Fitting an antibody to a helical face of a NIPSNAP protein

The site on this NIPSNAP family protein poses a problem of mixed chemistry. Its helices set acidic and basic side chains close together, among amides and a few nonpolar groups. A charge that suits one residue may repel its neighbour, and a polar group buried without a partner gives up water for little return.

Target sequence: MQITCFIRYEIDPFQLDNFRAYADNWSRIIPRCGGHLVGYFLPHEGSNFVAWCLIAFDSLSAYETYRQRLRADADGRANFEWAQTQRFILREERQFTRTVDSTFAQPAQPALPVAPAPLTSPTE

Starting antibody Fv: VH: QVQLVESGGGLIQPGGSLRLSCAVSGFTFSYASMTWVRQAPGKGLEWVSVINERGQTNYADSVVGRFTISRDNSKNTLYLQMNSLRAEDTAVYYCASTSDILLGINSLFYWGQGTLVTVSS VL: DIQMTQSPSTLSASVGDRVTITCRASQSILFRLAWYQQKPGKAPKLLIYDADELQSGVPSRFSGSGSGTEFTLTISSLQPDDFATYYCQQALQYNRLTFGQGTKVDIK

Binder residues are marked HC (heavy chain) or LC (light chain), and unmarked residues are the target's. Numbering is sequential along each chain. Every structure and change in binding here is a prediction, and none is a measurement. Each step mutates the best design so far and is compared with it.

Step 1. Q: In CDR-H2, HC N52 hydrogen-bonds to D17. In CDR-L1, LC R32 forms a salt bridge with D24 and a hydrogen bond with N25. In CDR-L3, LC L92 rests on W82, and LC N95 has no steady partner. Is HC N52T with LC R32Y/L92V/N95K neutral for predicted binding? A: No, it is strongly detrimental and is dropped. No reliable bound structure emerges. Lost polar contacts may be responsible, but no single mutation can be blamed.

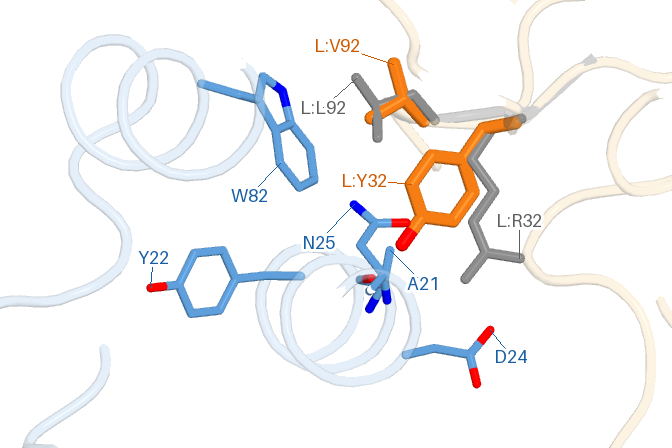
LC R32Y/L92V laid onto the earlier pose near D24, N25 and W82, with old side chains gray, new ones orange and target residues blue. Each close-up shows one of several predicted models, with close polar atoms joined by dashes; some don't hold up in repeat predictions, and the text doesn't count them.

Step 2. Q: LC L30, in CDR-L1, lies against N25, D75, A78 and N79, while LC Y94, in CDR-L3, touches D17. True or false: LC L30Q/Y94Q would boost predicted affinity. A: False; it falls sharply, and the starting design stays. The complex cannot be modelled with confidence. Flexible amides may be poor substitutes for the packing surfaces of leucine and tyrosine.

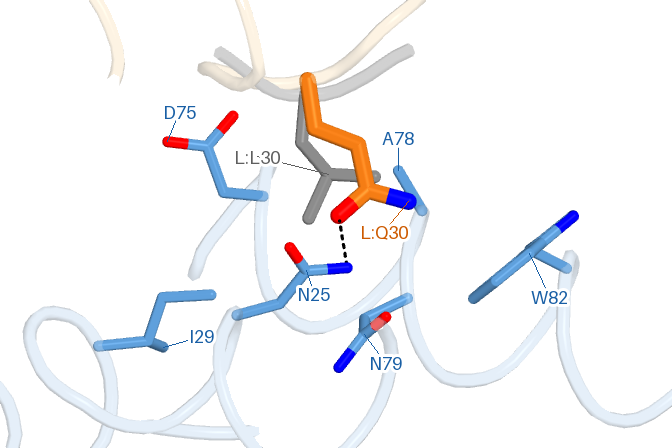
LC L30Q beside N25, D75, A78 and N79.

Step 3. Q: Next to LC L30, LC F31 contacts N25 and R28. HC L103, in CDR-H3, grazes R20, and LC Q93 grazes W82 and Q86. Which way does HC L103W with LC L30Q/F31W/Q93H shift affinity? A: Steeply downward, by prediction, so it is discarded. Its placement is uncertain. LC L30Q features in a second loss, though two bulky tryptophans could also be at fault.

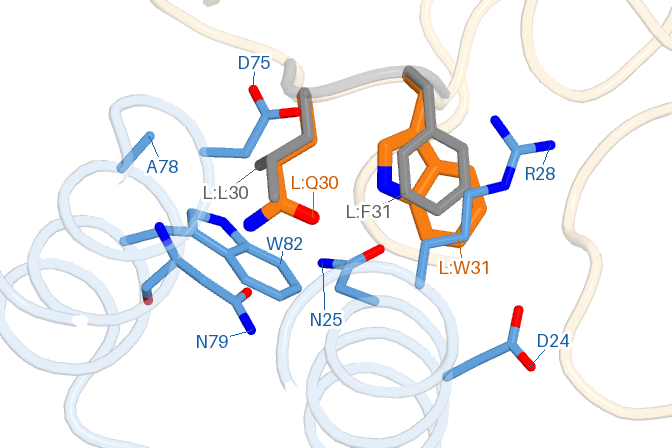
LC F31W/L30Q laid onto the earlier pose near N25, R28, D75 and A78.

Step 4. Q: HC S33, in CDR-H1, has no steady contact, and HC N106, in CDR-H3, only brushes A21. HC N52 bonds to D17, and LC L30 sits by N25 and A78. Is HC S33D/N52R/N106K with LC L30M a neutral change? A: No, predicted binding is far worse, and the mutations are abandoned. There is no dependable structure to inspect. Arginine might seem a natural partner for D17, but it may be too long for an asparagine's place.

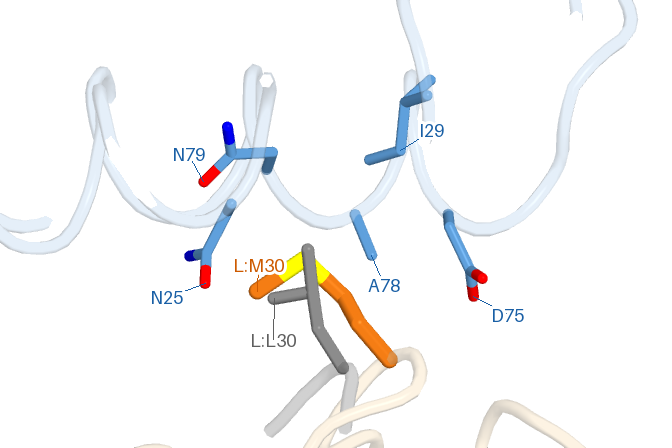
LC L30M near N25, I29, D75, A78 and N79.

Step 5. Q: LC R32 engages both D24 and N25. True or false: LC R32F alone would raise affinity. A: False; computed affinity plunges, and arginine stays. The antibody finds no convincing position. A phenyl ring offers neither charge nor hydrogen-bond donors, so D24 and N25 probably lose a needed partner. The tyrosine of step 1 would also forfeit the salt bridge.

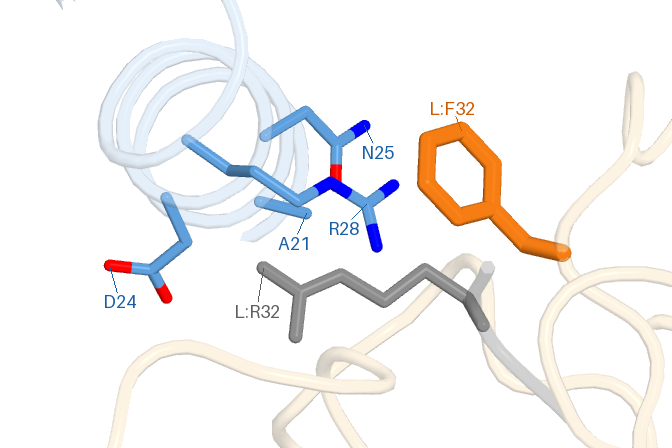
LC R32F beside A21, D24, N25 and R28.

Step 6. Q: LC L30 packs against N25, D75, A78 and N79. Predict the direction in which LC L30I shifts affinity. A: Upward; affinity likely rises, and this becomes the best design so far. Isoleucine touches the same residues, so the contacts do not explain the gain. Its branch near the backbone may fit more snugly or steady the loop.

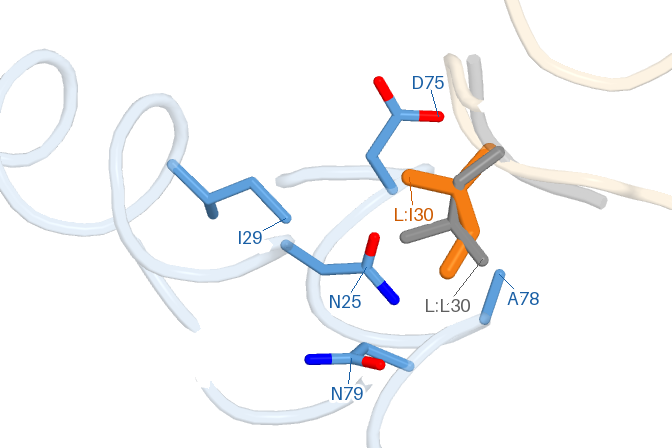
LC L30I among N25, I29, D75, A78 and N79.

Step 7. Q: LC D50, in CDR-L2, sits near the like-charged D24 and makes a backbone hydrogen bond with R28. LC F31 touches N25 and R28, LC Y94 touches D17, and HC N106 has no steady partner. Is HC N106F with LC F31Y/D50G/Y94K neutral? A: No, it is predicted to be detrimental and is not kept. Yet LC Y31 bonds to the backbone of D24 and N25, LC K94 forms a salt bridge with D17, and HC F106 reaches D17. LC G50 keeps the backbone bond without the repulsion. These contacts leave the loss unexplained, though burying polar groups or loosening a loop can be costly.

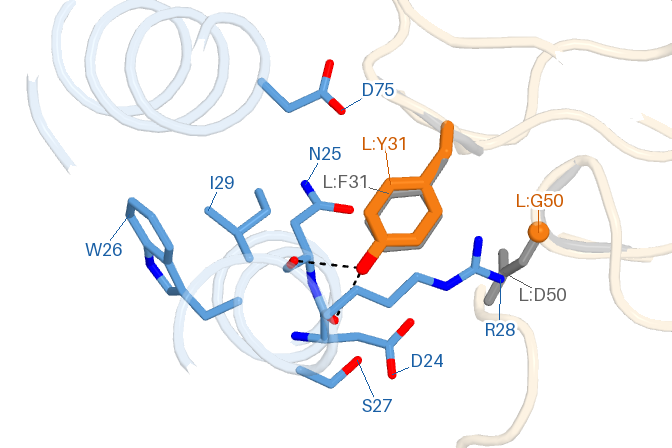
LC F31Y/D50G near D24, N25, R28 and I29.

Step 8. Q: HC E53, in CDR-H2, pairs with R20 but lies near the acidic D17. HC L103 skims R20, LC I30 sits by N25 and D75, and LC L97, in CDR-L3, has no steady contact. True or false: HC E53D/L103Y with LC I30L/L97Y would boost affinity. A: False; modelled affinity goes down, and the step 6 design stays. HC Y103 packs against R20 and L42, while LC Y97 finds no partner. HC D53 loses the salt bridge here and remains near D17. That loss and the return to leucine probably both contribute.

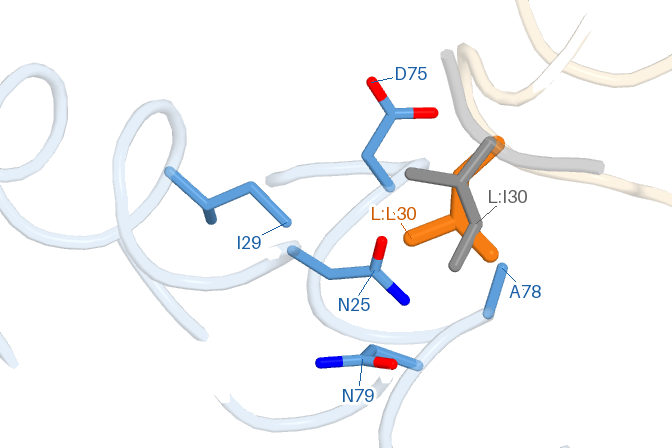
LC I30L near N25, D75, A78 and N79.

Step 9. Q: HC Q56, in CDR-H2, grazes P13 and F14, and HC D100, in CDR-H3, has no steady contact. LC L92 rests on W82, and LC Y94 on D17. Which way does HC Q56N/D100E with LC L92Y/Y94V move affinity? A: Strongly upward, by prediction, and all four mutations carry forward. The antibody shifts position. HC N56 hydrogen-bonds to D17, and LC V94 nestles against D17, N18 and W82. LC Y92 makes only glancing contacts, and HC E100 no steady ones. Elsewhere, LC F31 reaches I29, LC R32 bonds to the backbone of D24, and framework LC S67 bonds to D75. LC I30 leaves A78, and the like-charge approaches of HC E53 to D17 and HC R54 to R20 disappear. Smaller side chains may allow better seating, but the credit belongs to the set.

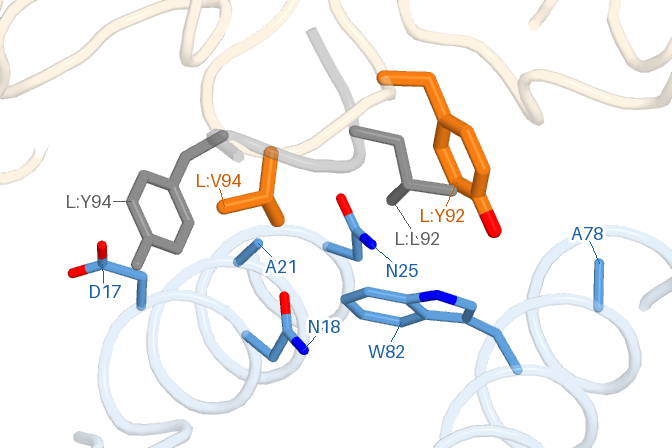
LC Y94V/L92Y near D17, N18, A21, N25, A78 and W82.

Step 10. Q: HC N56 bonds to D17, and LC D50 makes a backbone bond with R28. Is HC N56S with LC D50L neutral for binding? A: No, the prediction is much worse, and both are rejected. No trustworthy complex forms. Serine may fall short of D17, or leucine may sit badly among the charges of D24 and R28.

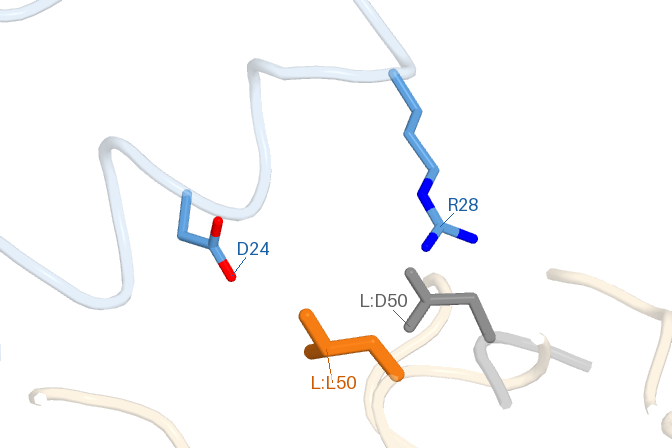
LC D50L beside D24 and R28.

Step 11. Q: LC V94 touches D17, N18 and W82. True or false: LC V94I would strengthen binding. A: False; predicted affinity declines, and valine stays. Isoleucine keeps W82 but trades D17 and N18 for A21. LC N95 loses a hydrogen bond to D17, while HC R54 leaves L16 and nears the like-charged R20. One extra carbon seems enough to disturb the fit around D17.

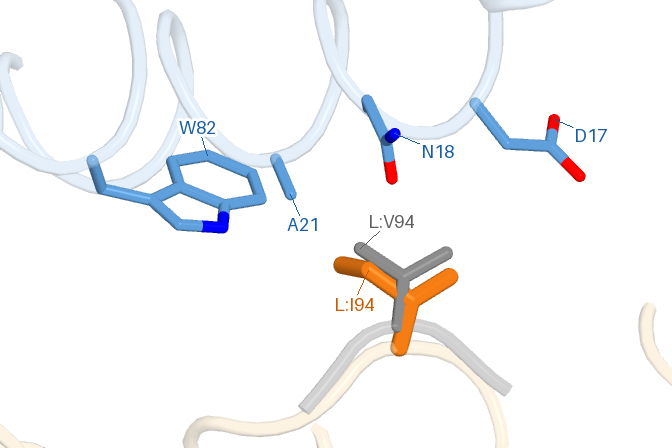
LC V94I among D17, N18, A21 and W82.

Step 12. Q: HC N52 bonds to D17, and LC S28, in CDR-L1, brushes A78. In CDR-L2, LC D50 and LC E53 hold R28 by a backbone bond and a salt bridge. Predict the effect of HC N52R with LC S28I/D50L/E53P. A: Downward; affinity likely drops a long way, and nothing is kept. The binding geometry is unresolved. HC N52R and LC D50L each recur from earlier losses, and proline removes an acidic partner of R28, so there are several suspects.

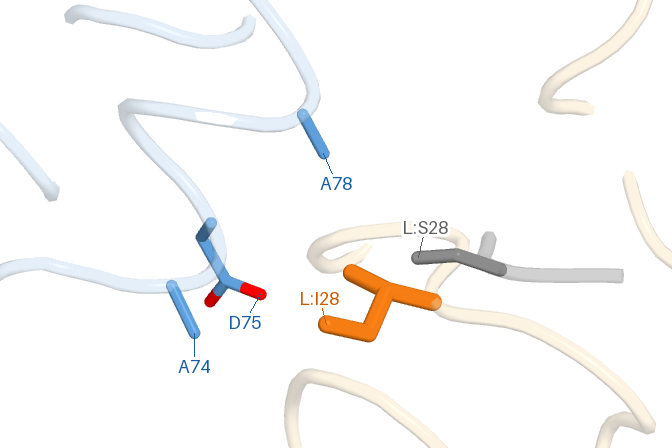
LC S28I near A74, D75 and A78.

Step 13. Q: HC N52 bonds to D17, HC E53 pairs with R20, and LC E53 pairs with R28. HC I105, in CDR-H3, lies against D24. Is HC N52D/E53M/I105R with LC E53R neutral? A: No, it is computed to be detrimental, and the step 9 design stays. HC R105 bonds to N25 and the backbone of A21, and both it and LC R32 form salt bridges with D24. However, HC D52 faces D17 and LC R53 faces R28, each like against like. HC M53 lets go of R20, and packing on L16, D17 and N18 is lost. These costs apparently outweigh the gains.

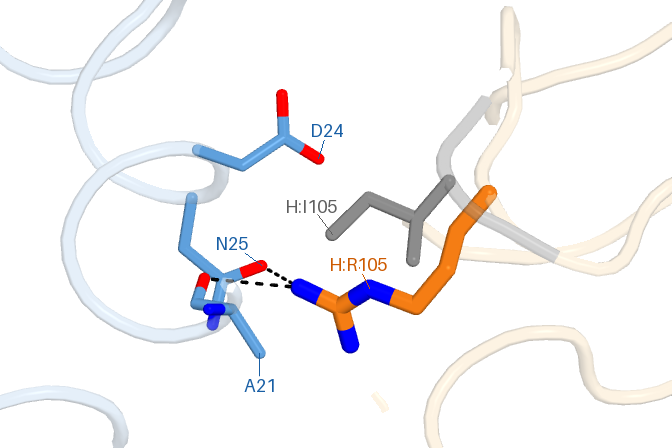
HC I105R beside A21, D24 and N25.

Step 14. Q: HC Y31, in CDR-H1, has no steady contact, and HC E53 pairs with R20. True or false: HC Y31R/E53D would boost affinity. A: True, predicted affinity goes up, and both mutations are kept. HC R31 also lacks a steady partner, while HC D53 retains the salt bridge, unlike in step 8. The repositioning in step 9 may let the shorter acid reach, but the contacts do not account for the gain.

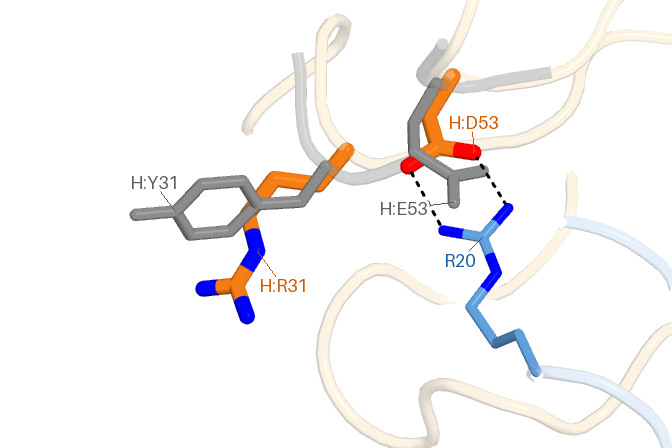
HC E53D/Y31R shown with R20.

The best design overall carries HC Y31R/E53D/Q56N/D100E and LC L30I/L92Y/Y94V. It is predicted to bind far better than the start, with a confidently modelled interface.

Final sequence: VH: QVQLVESGGGLIQPGGSLRLSCAVSGFTFSRASMTWVRQAPGKGLEWVSVINDRGNTNYADSVVGRFTISRDNSKNTLYLQMNSLRAEDTAVYYCASTSEILLGINSLFYWGQGTLVTVSS VL: DIQMTQSPSTLSASVGDRVTITCRASQSIIFRLAWYQQKPGKAPKLLIYDADELQSGVPSRFSGSGSGTEFTLTISSLQPDDFATYYCQQAYQVNRLTFGQGTKVDIK

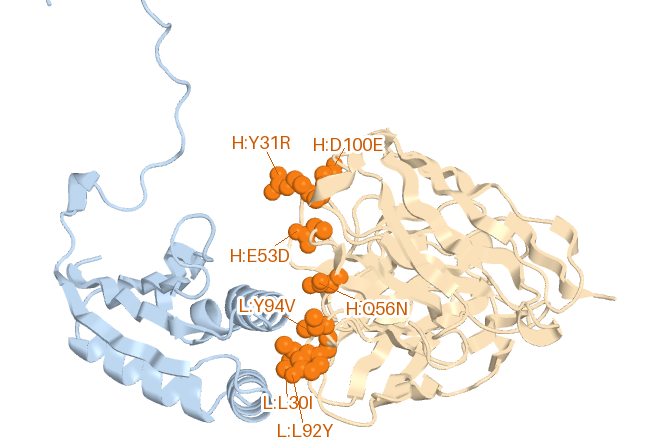
The final complex, with the target pale blue, the binder pale orange and side chains that differ from the start as orange spheres.

For this target, the predictions favor surrounding D17 with hydrogen-bond donors, here HC N52, HC N56 and LC N95, plus the positive HC R54, which also packs on L16. They favor acids at HC 53 for R20 and at LC 52 for R28, and arginine at LC 32 for D24 and N25. LC S67 adds a hydroxyl for D75.

Nonpolar contacts appear to depend on shape: isoleucine at LC 30 against N25 and D75, phenylalanine at LC 31 across N25, R28 and I29, and valine at LC 94 against D17, N18 and W82.

Single mutations argue against phenylalanine at LC 32 and against enlarging LC V94 to isoleucine. Combined mutations suggest, less firmly, avoiding glutamine at LC 30, leucine at LC 50, replacement of HC N52, and like charges facing D17 or R28. Added contacts do not reliably improve predicted binding, particularly when they come at the expense of existing ones.